Nanobody mutants against an Xcc1710-like domain protein

The starting design is a nanobody (VHH) that sits against an Xcc1710-like domain-containing protein from Burkholderiales, using all three CDR loops and part of its framework.

Target sequence: MKLQPDFSPDTQMVSAYGPGYVEVNGVRHTSACVFAPQQAPKPWGAEHVGALLPAHIDALLLDPLPEVVLIGTGREQHLLPAALMRQLISRRIGWEVMDTAAACRTYNILAGEGRHVLAALMIE

Starting design: EVQLVESGGGLVQPGGSLTLSCAASGFTVGSYYMAWYRQAPGKKRELVAGIARNGFKIYMDSVKGRFTISRDNAKNSVYLQMNSLRAEDTAVYYCARHTLSGRRLFAVVDSWGQGTLVTVSS

Modelled complex:
Amino acid sequence: MKLQPDFSPDTQMVSAYGPGYVEVNGVRHTSACVFAPQQAPKPWGAEHVGALLPAHIDALLLDPLPEVVLIGTGREQHLLPAALMRQLISRRIGWEVMDTAAACRTYNILAGEGRHVLAALMIE
Amino acid sequence: EVQLVESGGGLVQPGGSLTLSCAASGFTVGSYYMAWYRQAPGKKRELVAGIARNGFKIYMDSVKGRFTISRDNAKNSVYLQMNSLRAEDTAVYYCARHTLSGRRLFAVVDSWGQGTLVTVSS
Repeated sequence: MKLQPDFSPDTQMVSAYGPGYVEVNGVRHTSACVFAPQQAPKPWGAEHVGALLPAHIDALLLDPLPEVVLIGTGREQHLLPAALMRQLISRRIGWEVMDTAAACRTYNILAGEGRHVLAALMIE
Repeated sequence: EVQLVESGGGLVQPGGSLTLSCAASGFTVGSYYMAWYRQAPGKKRELVAGIARNGFKIYMDSVKGRFTISRDNAKNSVYLQMNSLRAEDTAVYYCARHTLSGRRLFAVVDSWGQGTLVTVSS
């Protein structure tokens, strides 16, 4: 019987999601958060699309820089102004915007492949 | 040709157990995010469990602690062990392969099995 995972226990992965929450490595989060495979979830502060400011995008420029940023806009996909993404574009960071459930599924594919992905999730 | 063939469904009493199998051909299950979905009559198809390429497992809240997803790369198969079954687990269960869409990085199911029926009734 195989009793141990094929991944590092410290790798941050989405373990569950649903209305009003995202669970990362068994820990439930109910407010907007940012995480990456080697970075535990931190508060993001952008609780919904209408509150999103350039400073929230600047906060995604972590060290080391992510290869791609997945922005989860909550229960529904919302469009974001391309002008907000200028800091990502100028640093050649990929980005995708989708509903948060889709972001969770996409994150786990990329992180499971060993990619340097960052999730920035609005949780509604 | 990518194919997913589910088996192991059937009629079972509440509290019982079943093991679903998904035999894959045309690809290696260990190279993809593999998942089980289910669809009850009149309901949307919903994710039940998934296993990432690196082996990390995800479960919906209502099955956590009762269901276990696993894979066997030598048999090129994915399994769903279902324990402590309840009437609300009655559904057609589908094996799915996830990938990223061509031009955009977002998850899609690019292959579905035909489904296997699980009926939990007293």

Numbering runs sequentially along each chain, not by an antibody scheme. CDR2 lies along target residues Met13 to Tyr17 and reaches Phe7, Gly112 and Glu113. CDR1 and CDR3 meet the target helix around Ile109, and CDR3 also covers target strand residues Val68, Glu96 and Met98. In the framework, Asp61 and Lys64 form salt bridges with target Arg28 and Glu23, respectively. All structures and outcomes here are computed, so experiments might show something different.

1. With leucine in place of Asn54 in CDR2, the mutant comes out behind the starting design in the prediction. The asparagine rests against target Phe7 and Gly112, whereas the leucine cannot be placed reliably. A small polar group may suit this spot better, though there are no new contacts to test that against. The start remains the working design.

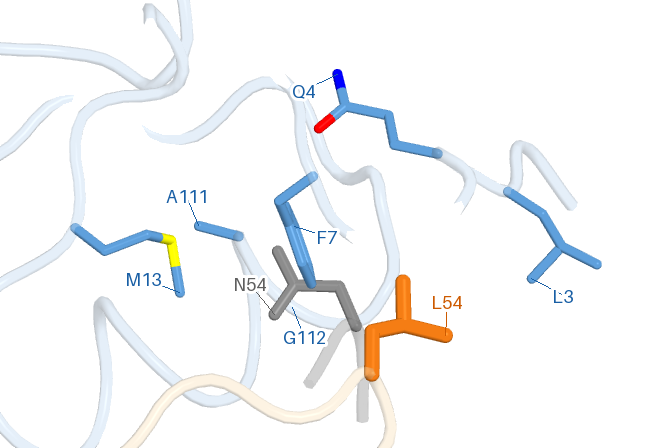
Leucine (orange) in place of Asn54 (gray), with target residues including Phe7, Met13 and Gly112 in blue. Only one of the repeated predictions is pictured each time, with dashes for its possible hydrogen bonds; the text counts only contacts that most of the models share.

2. Tyrosine in place of Ala107 in CDR3 is far inferior by the score. The alanine tucks against target Arg105 and Thr106, with a backbone hydrogen bond to the latter. The tyrosine mutant yields no trustworthy pose, plausibly because a large ring cannot fit where the loop runs so close to the helix. Alanine stays.

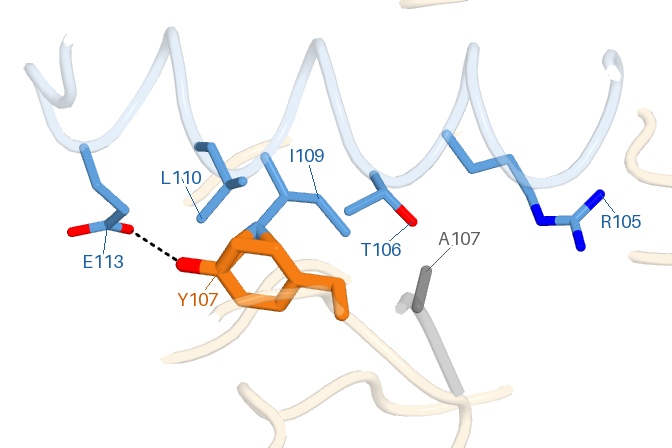
Tyrosine in place of Ala107, with target Arg105, Thr106 and Ile109.

3. Proline in place of Lys57 in CDR2 comes out far ahead in the prediction. The lysine has no lasting contact with the target, and the proline only grazes target Phe7, Val14 and Ser15, so direct packing explains little. Proline restricts the backbone and may hold its neighbours, Phe56 and Ile58, in a shape that fits the target strand. This mutant becomes the working design.

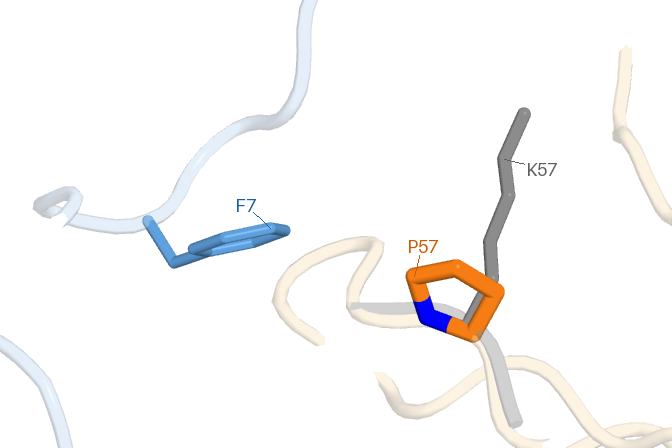
Proline in place of Lys57, beside target Phe7.

4. Histidine in place of Arg104 and glutamate in place of Leu105, both in CDR3, leave the prediction about level. Histidine still lies against target Glu96 but loses the salt bridge. Glutamate keeps the backbone hydrogen bond to Glu96, trades target Val68 for Leu110 and pairs with target Arg115, while binder Met60 gains contact with target Tyr17. One salt bridge may offset the other. Neither mutation is kept.

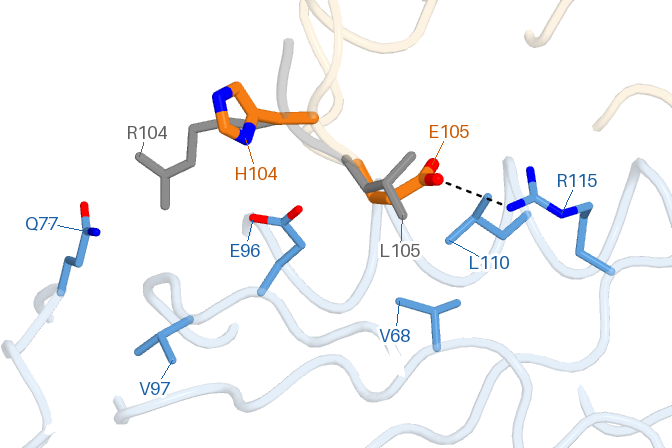
Histidine in place of Arg104 and glutamate in place of Leu105, with target Val68, Glu96, Leu110 and Arg115.

5. Arginine in place of Asn54 falls far behind the working design in the prediction and is dropped. At this stage the asparagine sits against target Phe7 and Gly112 and shares a main-chain hydrogen bond with target Asp6. Arginine, like leucine, has no dependable modelled position, which suggests that this site resists larger side chains, whether charged or hydrophobic.

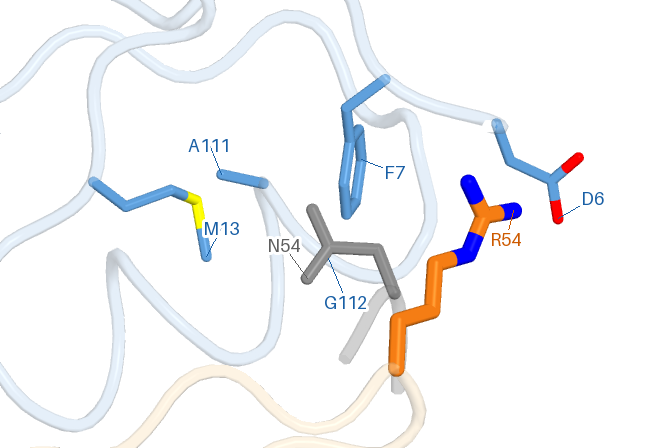
Arginine in place of Asn54, with target Asp6, Phe7 and Gly112.

6. The mutant with valine in place of Ala107 is inferior by the score. Valine still meets target Arg105 and Thr106 and adds Ile109, but the backbone hydrogen bond to Thr106 disappears, and binder Tyr33 loses contact with target Asn108. Even modest extra bulk seems to lift the loop from the helix, so alanine is retained.

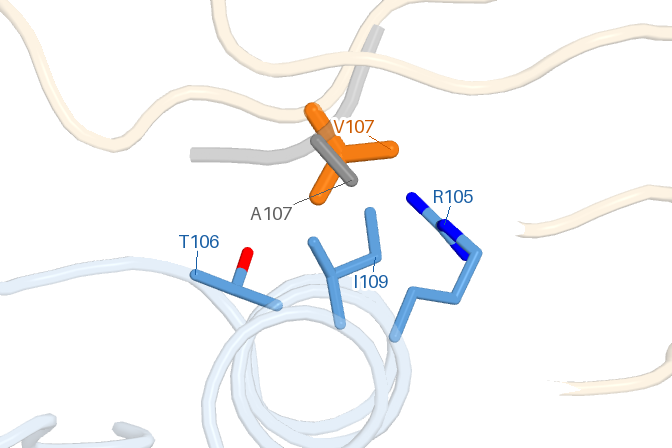
Valine in place of Ala107, with target Arg105, Thr106 and Ile109.

7. Lysine in place of Phe106 in CDR3 is superior by the score and joins the working design. Both side chains lean on target Met98, so the contacts do not account for the gain. Possibly the flexible hydrocarbon stem of lysine supplies enough packing, while its charged tip tolerates water better than a ring does.

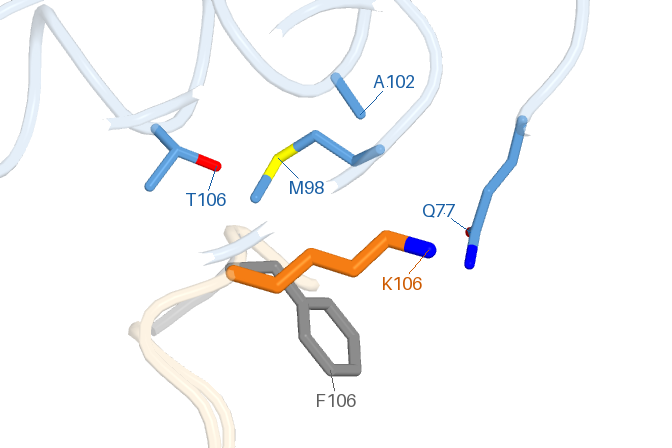
Lysine in place of Phe106, with target Gln77, Met98 and Ala102.

8. With methionine in place of Ile58 in CDR2 and glutamine in place of His98 in CDR3, the mutant comes out ahead in the prediction. Methionine keeps contact with target Val14, Ser15 and Tyr17 but gives up Ala16. The histidine skims target Arg105 and Ile109, and the glutamine only Ile109. These contacts offer no clear explanation, and neither mutation can be credited alone. Both are carried forward.

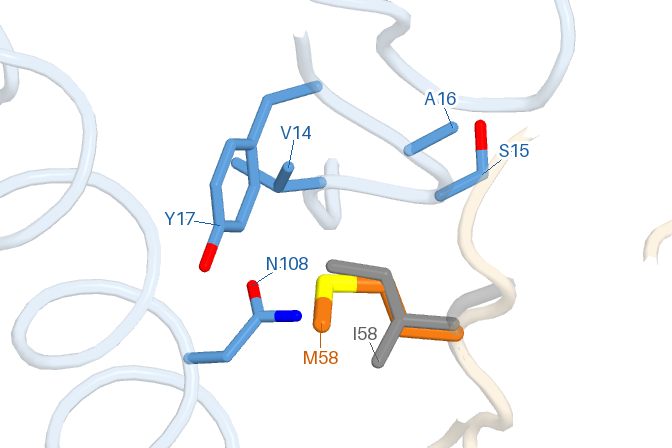
Methionine in place of Ile58, along target Val14 to Tyr17.

9. Phenylalanine in place of Met58, together with leucine in place of Lys106, roughly ties with the working design by the score. The ring covers the same target residues as methionine plus Ala16, and leucine stays on target Met98. Elsewhere, binder Phe56 gains target Asn25, while binder Leu47 loses target Tyr17. The rearranged packing brings no net predicted benefit, and the pair is set aside.

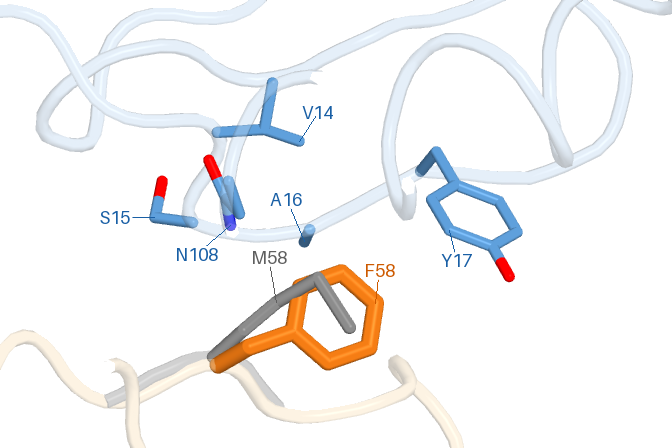
Phenylalanine in place of Met58, along target Val14 to Tyr17.

10. Leucine in place of Met58 and glutamine in place of Lys106 make little difference to the prediction and are not kept. Leucine meets target Val14, Ser15 and Tyr17 just as methionine does, and glutamine takes over the contact with target Met98. Both positions appear to accept several side chains, although paired mutations could hide opposing effects.

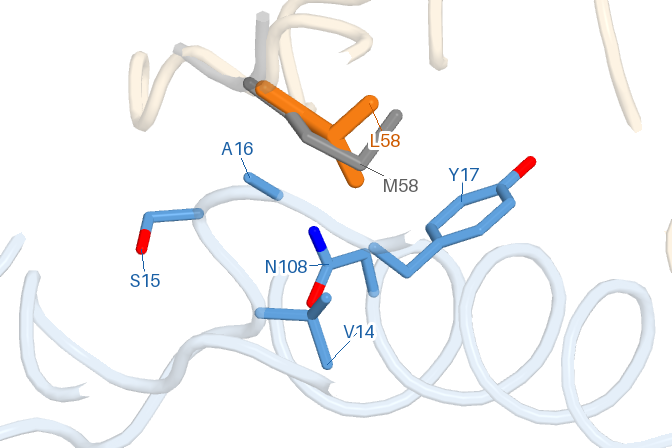
Leucine in place of Met58, with target Val14, Ser15 and Tyr17.

11. Valine in place of Leu100 in CDR3 comes out about even in the prediction. It retains target Ile109 and Leu110 and adds Thr106. However, binder Arg104 and Leu105 lose their hydrogen bonds to target Val97 and Glu96, and binder Leu47 parts from target Tyr17. The added helix contact may balance these losses. Leucine stays.

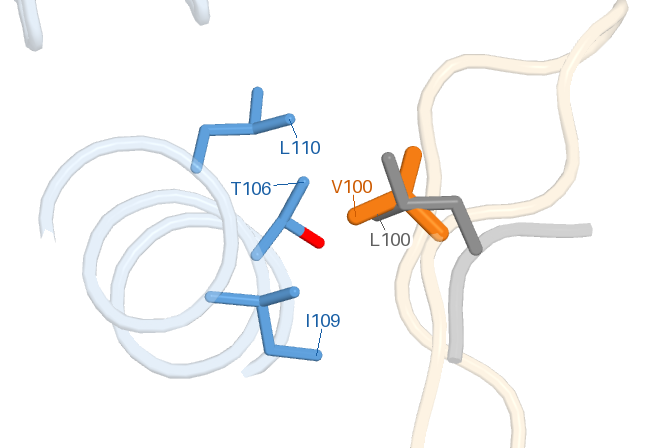
Valine in place of Leu100, with target Thr106, Ile109 and Leu110.

12. Phenylalanine in place of Tyr33 in CDR1 is on a par with the working design by the score. Either ring rests on target Asn108 and Ile109, which suggests that the hydroxyl contributes little. The working design keeps tyrosine.

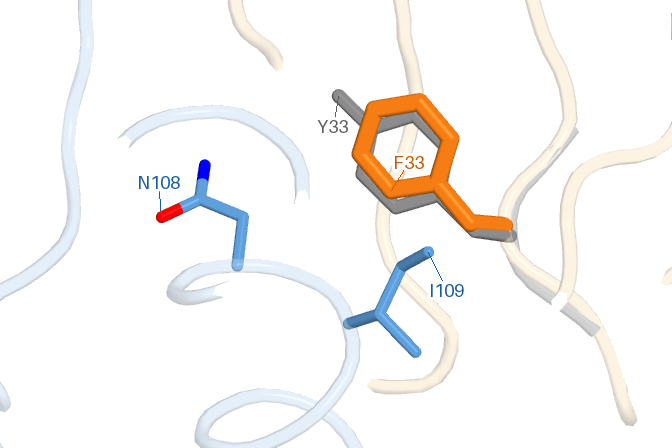
Phenylalanine in place of Tyr33, with target Asn108 and Ile109.

13. With leucine in place of Gln98, the prediction hardly moves. Both residues merely brush target Ile109, so a more hydrophobic side chain probably has little to bury against. Binder Lys64 also ends up near the similarly charged target Arg28. Glutamine remains.

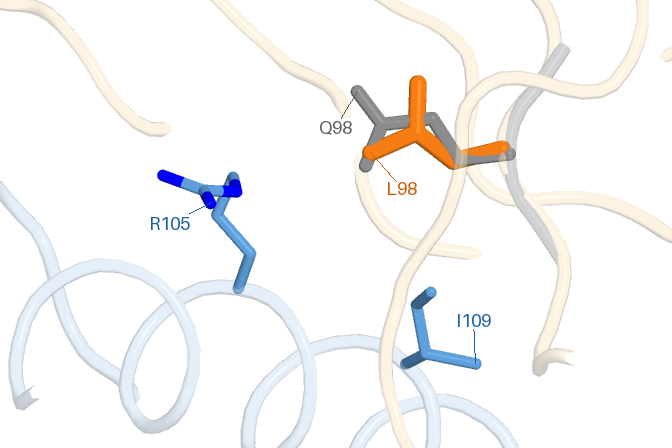
Leucine in place of Gln98, with target Arg105 and Ile109.

14. Glutamine in place of Gly30 in CDR1 and leucine in place of Phe56 in CDR2 put the mutant behind in the prediction. Position 30 makes no stable target contact either way. Phe56 spans target Phe7, Met13 and Ser15, whereas leucine reaches only Met13, and a new salt bridge from binder Arg53 to target Glu113 does not rescue the result. Lost aromatic packing is the likelier cause, but replacing the glycine could also matter. Both mutations are dropped.

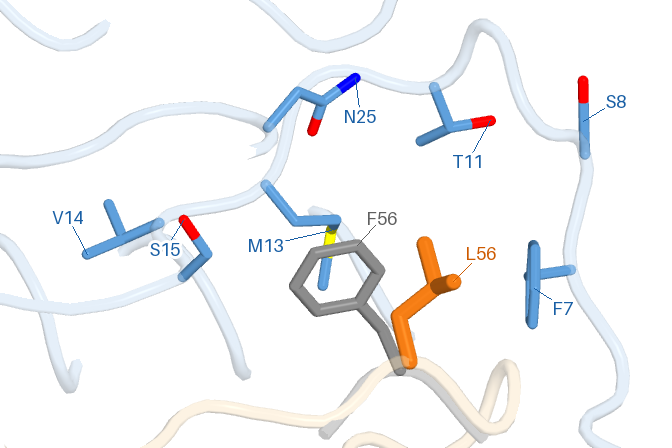
Leucine in place of Phe56, with target Phe7, Met13, Ser15 and Asn25.

15. Serine in place of Arg53 in CDR2 is about equal by the score and is not adopted. Contact with target Glu113 gives way to a hydrogen bond with the backbone of target Gly112. Binder Phe56 picks up target Asn25, while binder Arg104 loses its bond to target Val97 and binder Lys64 nears target Arg28. These gains and losses may cancel.

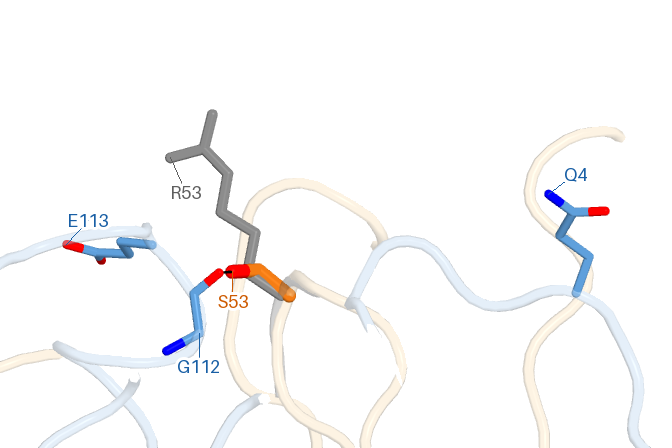
Serine in place of Arg53, with target Gln4, Gly112 and Glu113.

16. Tyrosine in place of Arg104 finishes level with the working design in the prediction. Arginine forms a salt bridge with target Glu96 and a hydrogen bond to the Val97 backbone, whereas tyrosine scarcely reaches Glu96. Binder Leu105 also loses its backbone bond to Glu96, and binder Lys64 approaches target Arg28. The contacts do not explain why this costs so little. Arginine stays.

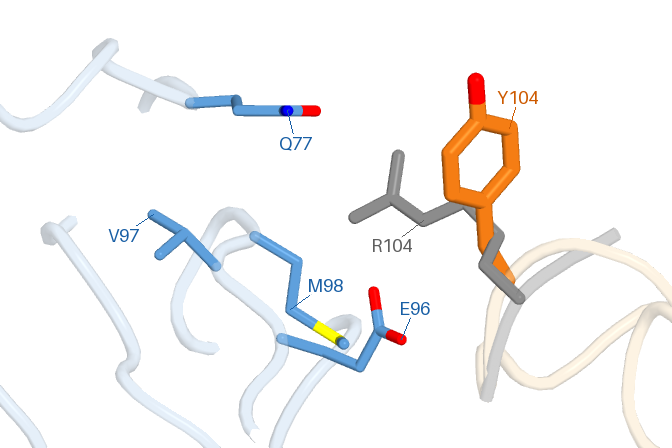
Tyrosine in place of Arg104, with target Glu96, Val97 and Met98.

17. Histidine in place of Tyr33 leaves the score essentially unchanged. The smaller, more polar ring still lies on target Asn108 and Ile109, and binder Lys64 again sits near target Arg28. All three rings tried here seem able to cover this patch of helix, and tyrosine is kept.

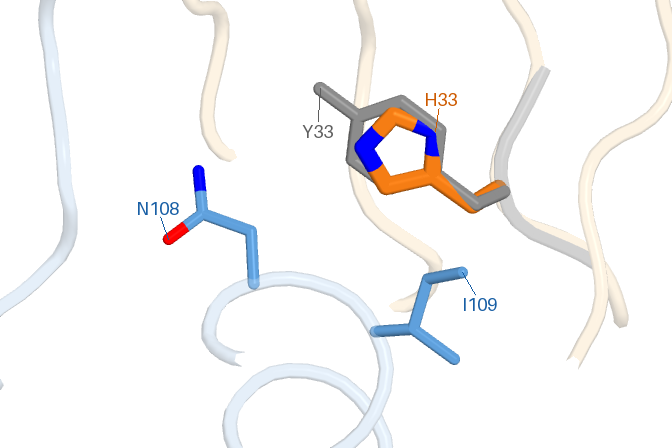
Histidine in place of Tyr33, with target Asn108 and Ile109.

The best design overall is mutant 8, which carries Pro57, Met58, Gln98 and Lys106. It comes out far ahead of the start in the prediction, and its interface is modelled with confidence.

Final design: EVQLVESGGGLVQPGGSLTLSCAASGFTVGSYYMAWYRQAPGKKRELVAGIARNGFPMYMDSVKGRFTISRDNAKNSVYLQMNSLRAEDTAVYYCARQTLSGRRLKAVVDSWGQGTLVTVSS

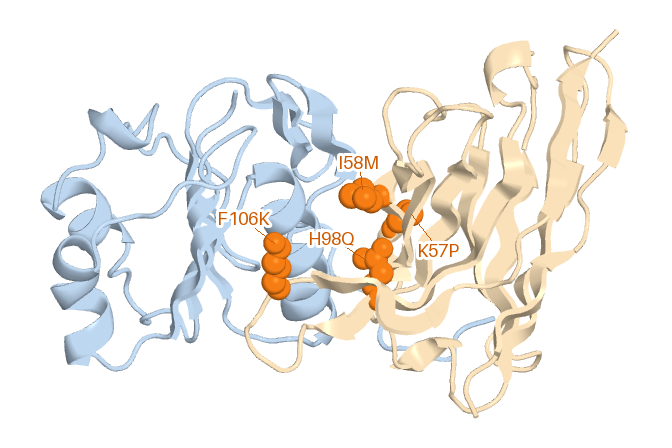
The final complex, with the target pale blue, the binder pale orange and side chains that differ from the start as orange spheres.

Against this target, the predictions favor a CDR2 fitted closely along target Met13 to Tyr17, where binder Tyr59 shares a main-chain hydrogen bond with target Ser15. Proline at binder position 57 gives the largest predicted gain, probably by shaping the loop. Around it, the preferred pattern is a small polar asparagine at 54, a hydrophobic side chain at 58 and, on the evidence of one double mutant, an aromatic ring at 56.

At the target helix, the predictions favor alanine at binder position 107, and accept any tested ring at 33 and either leucine or valine at 100. Beside target Met98, lysine at binder position 106 is preferred to phenylalanine. Binder positions 53, 98, 104 and 105 tolerate quite different chemistry, while the framework salt bridges from Asp61 and Lys64 are present in the final model but untested. The changes to avoid are added bulk at binder positions 54 and 107 and, less certainly, loss of the ring at 56.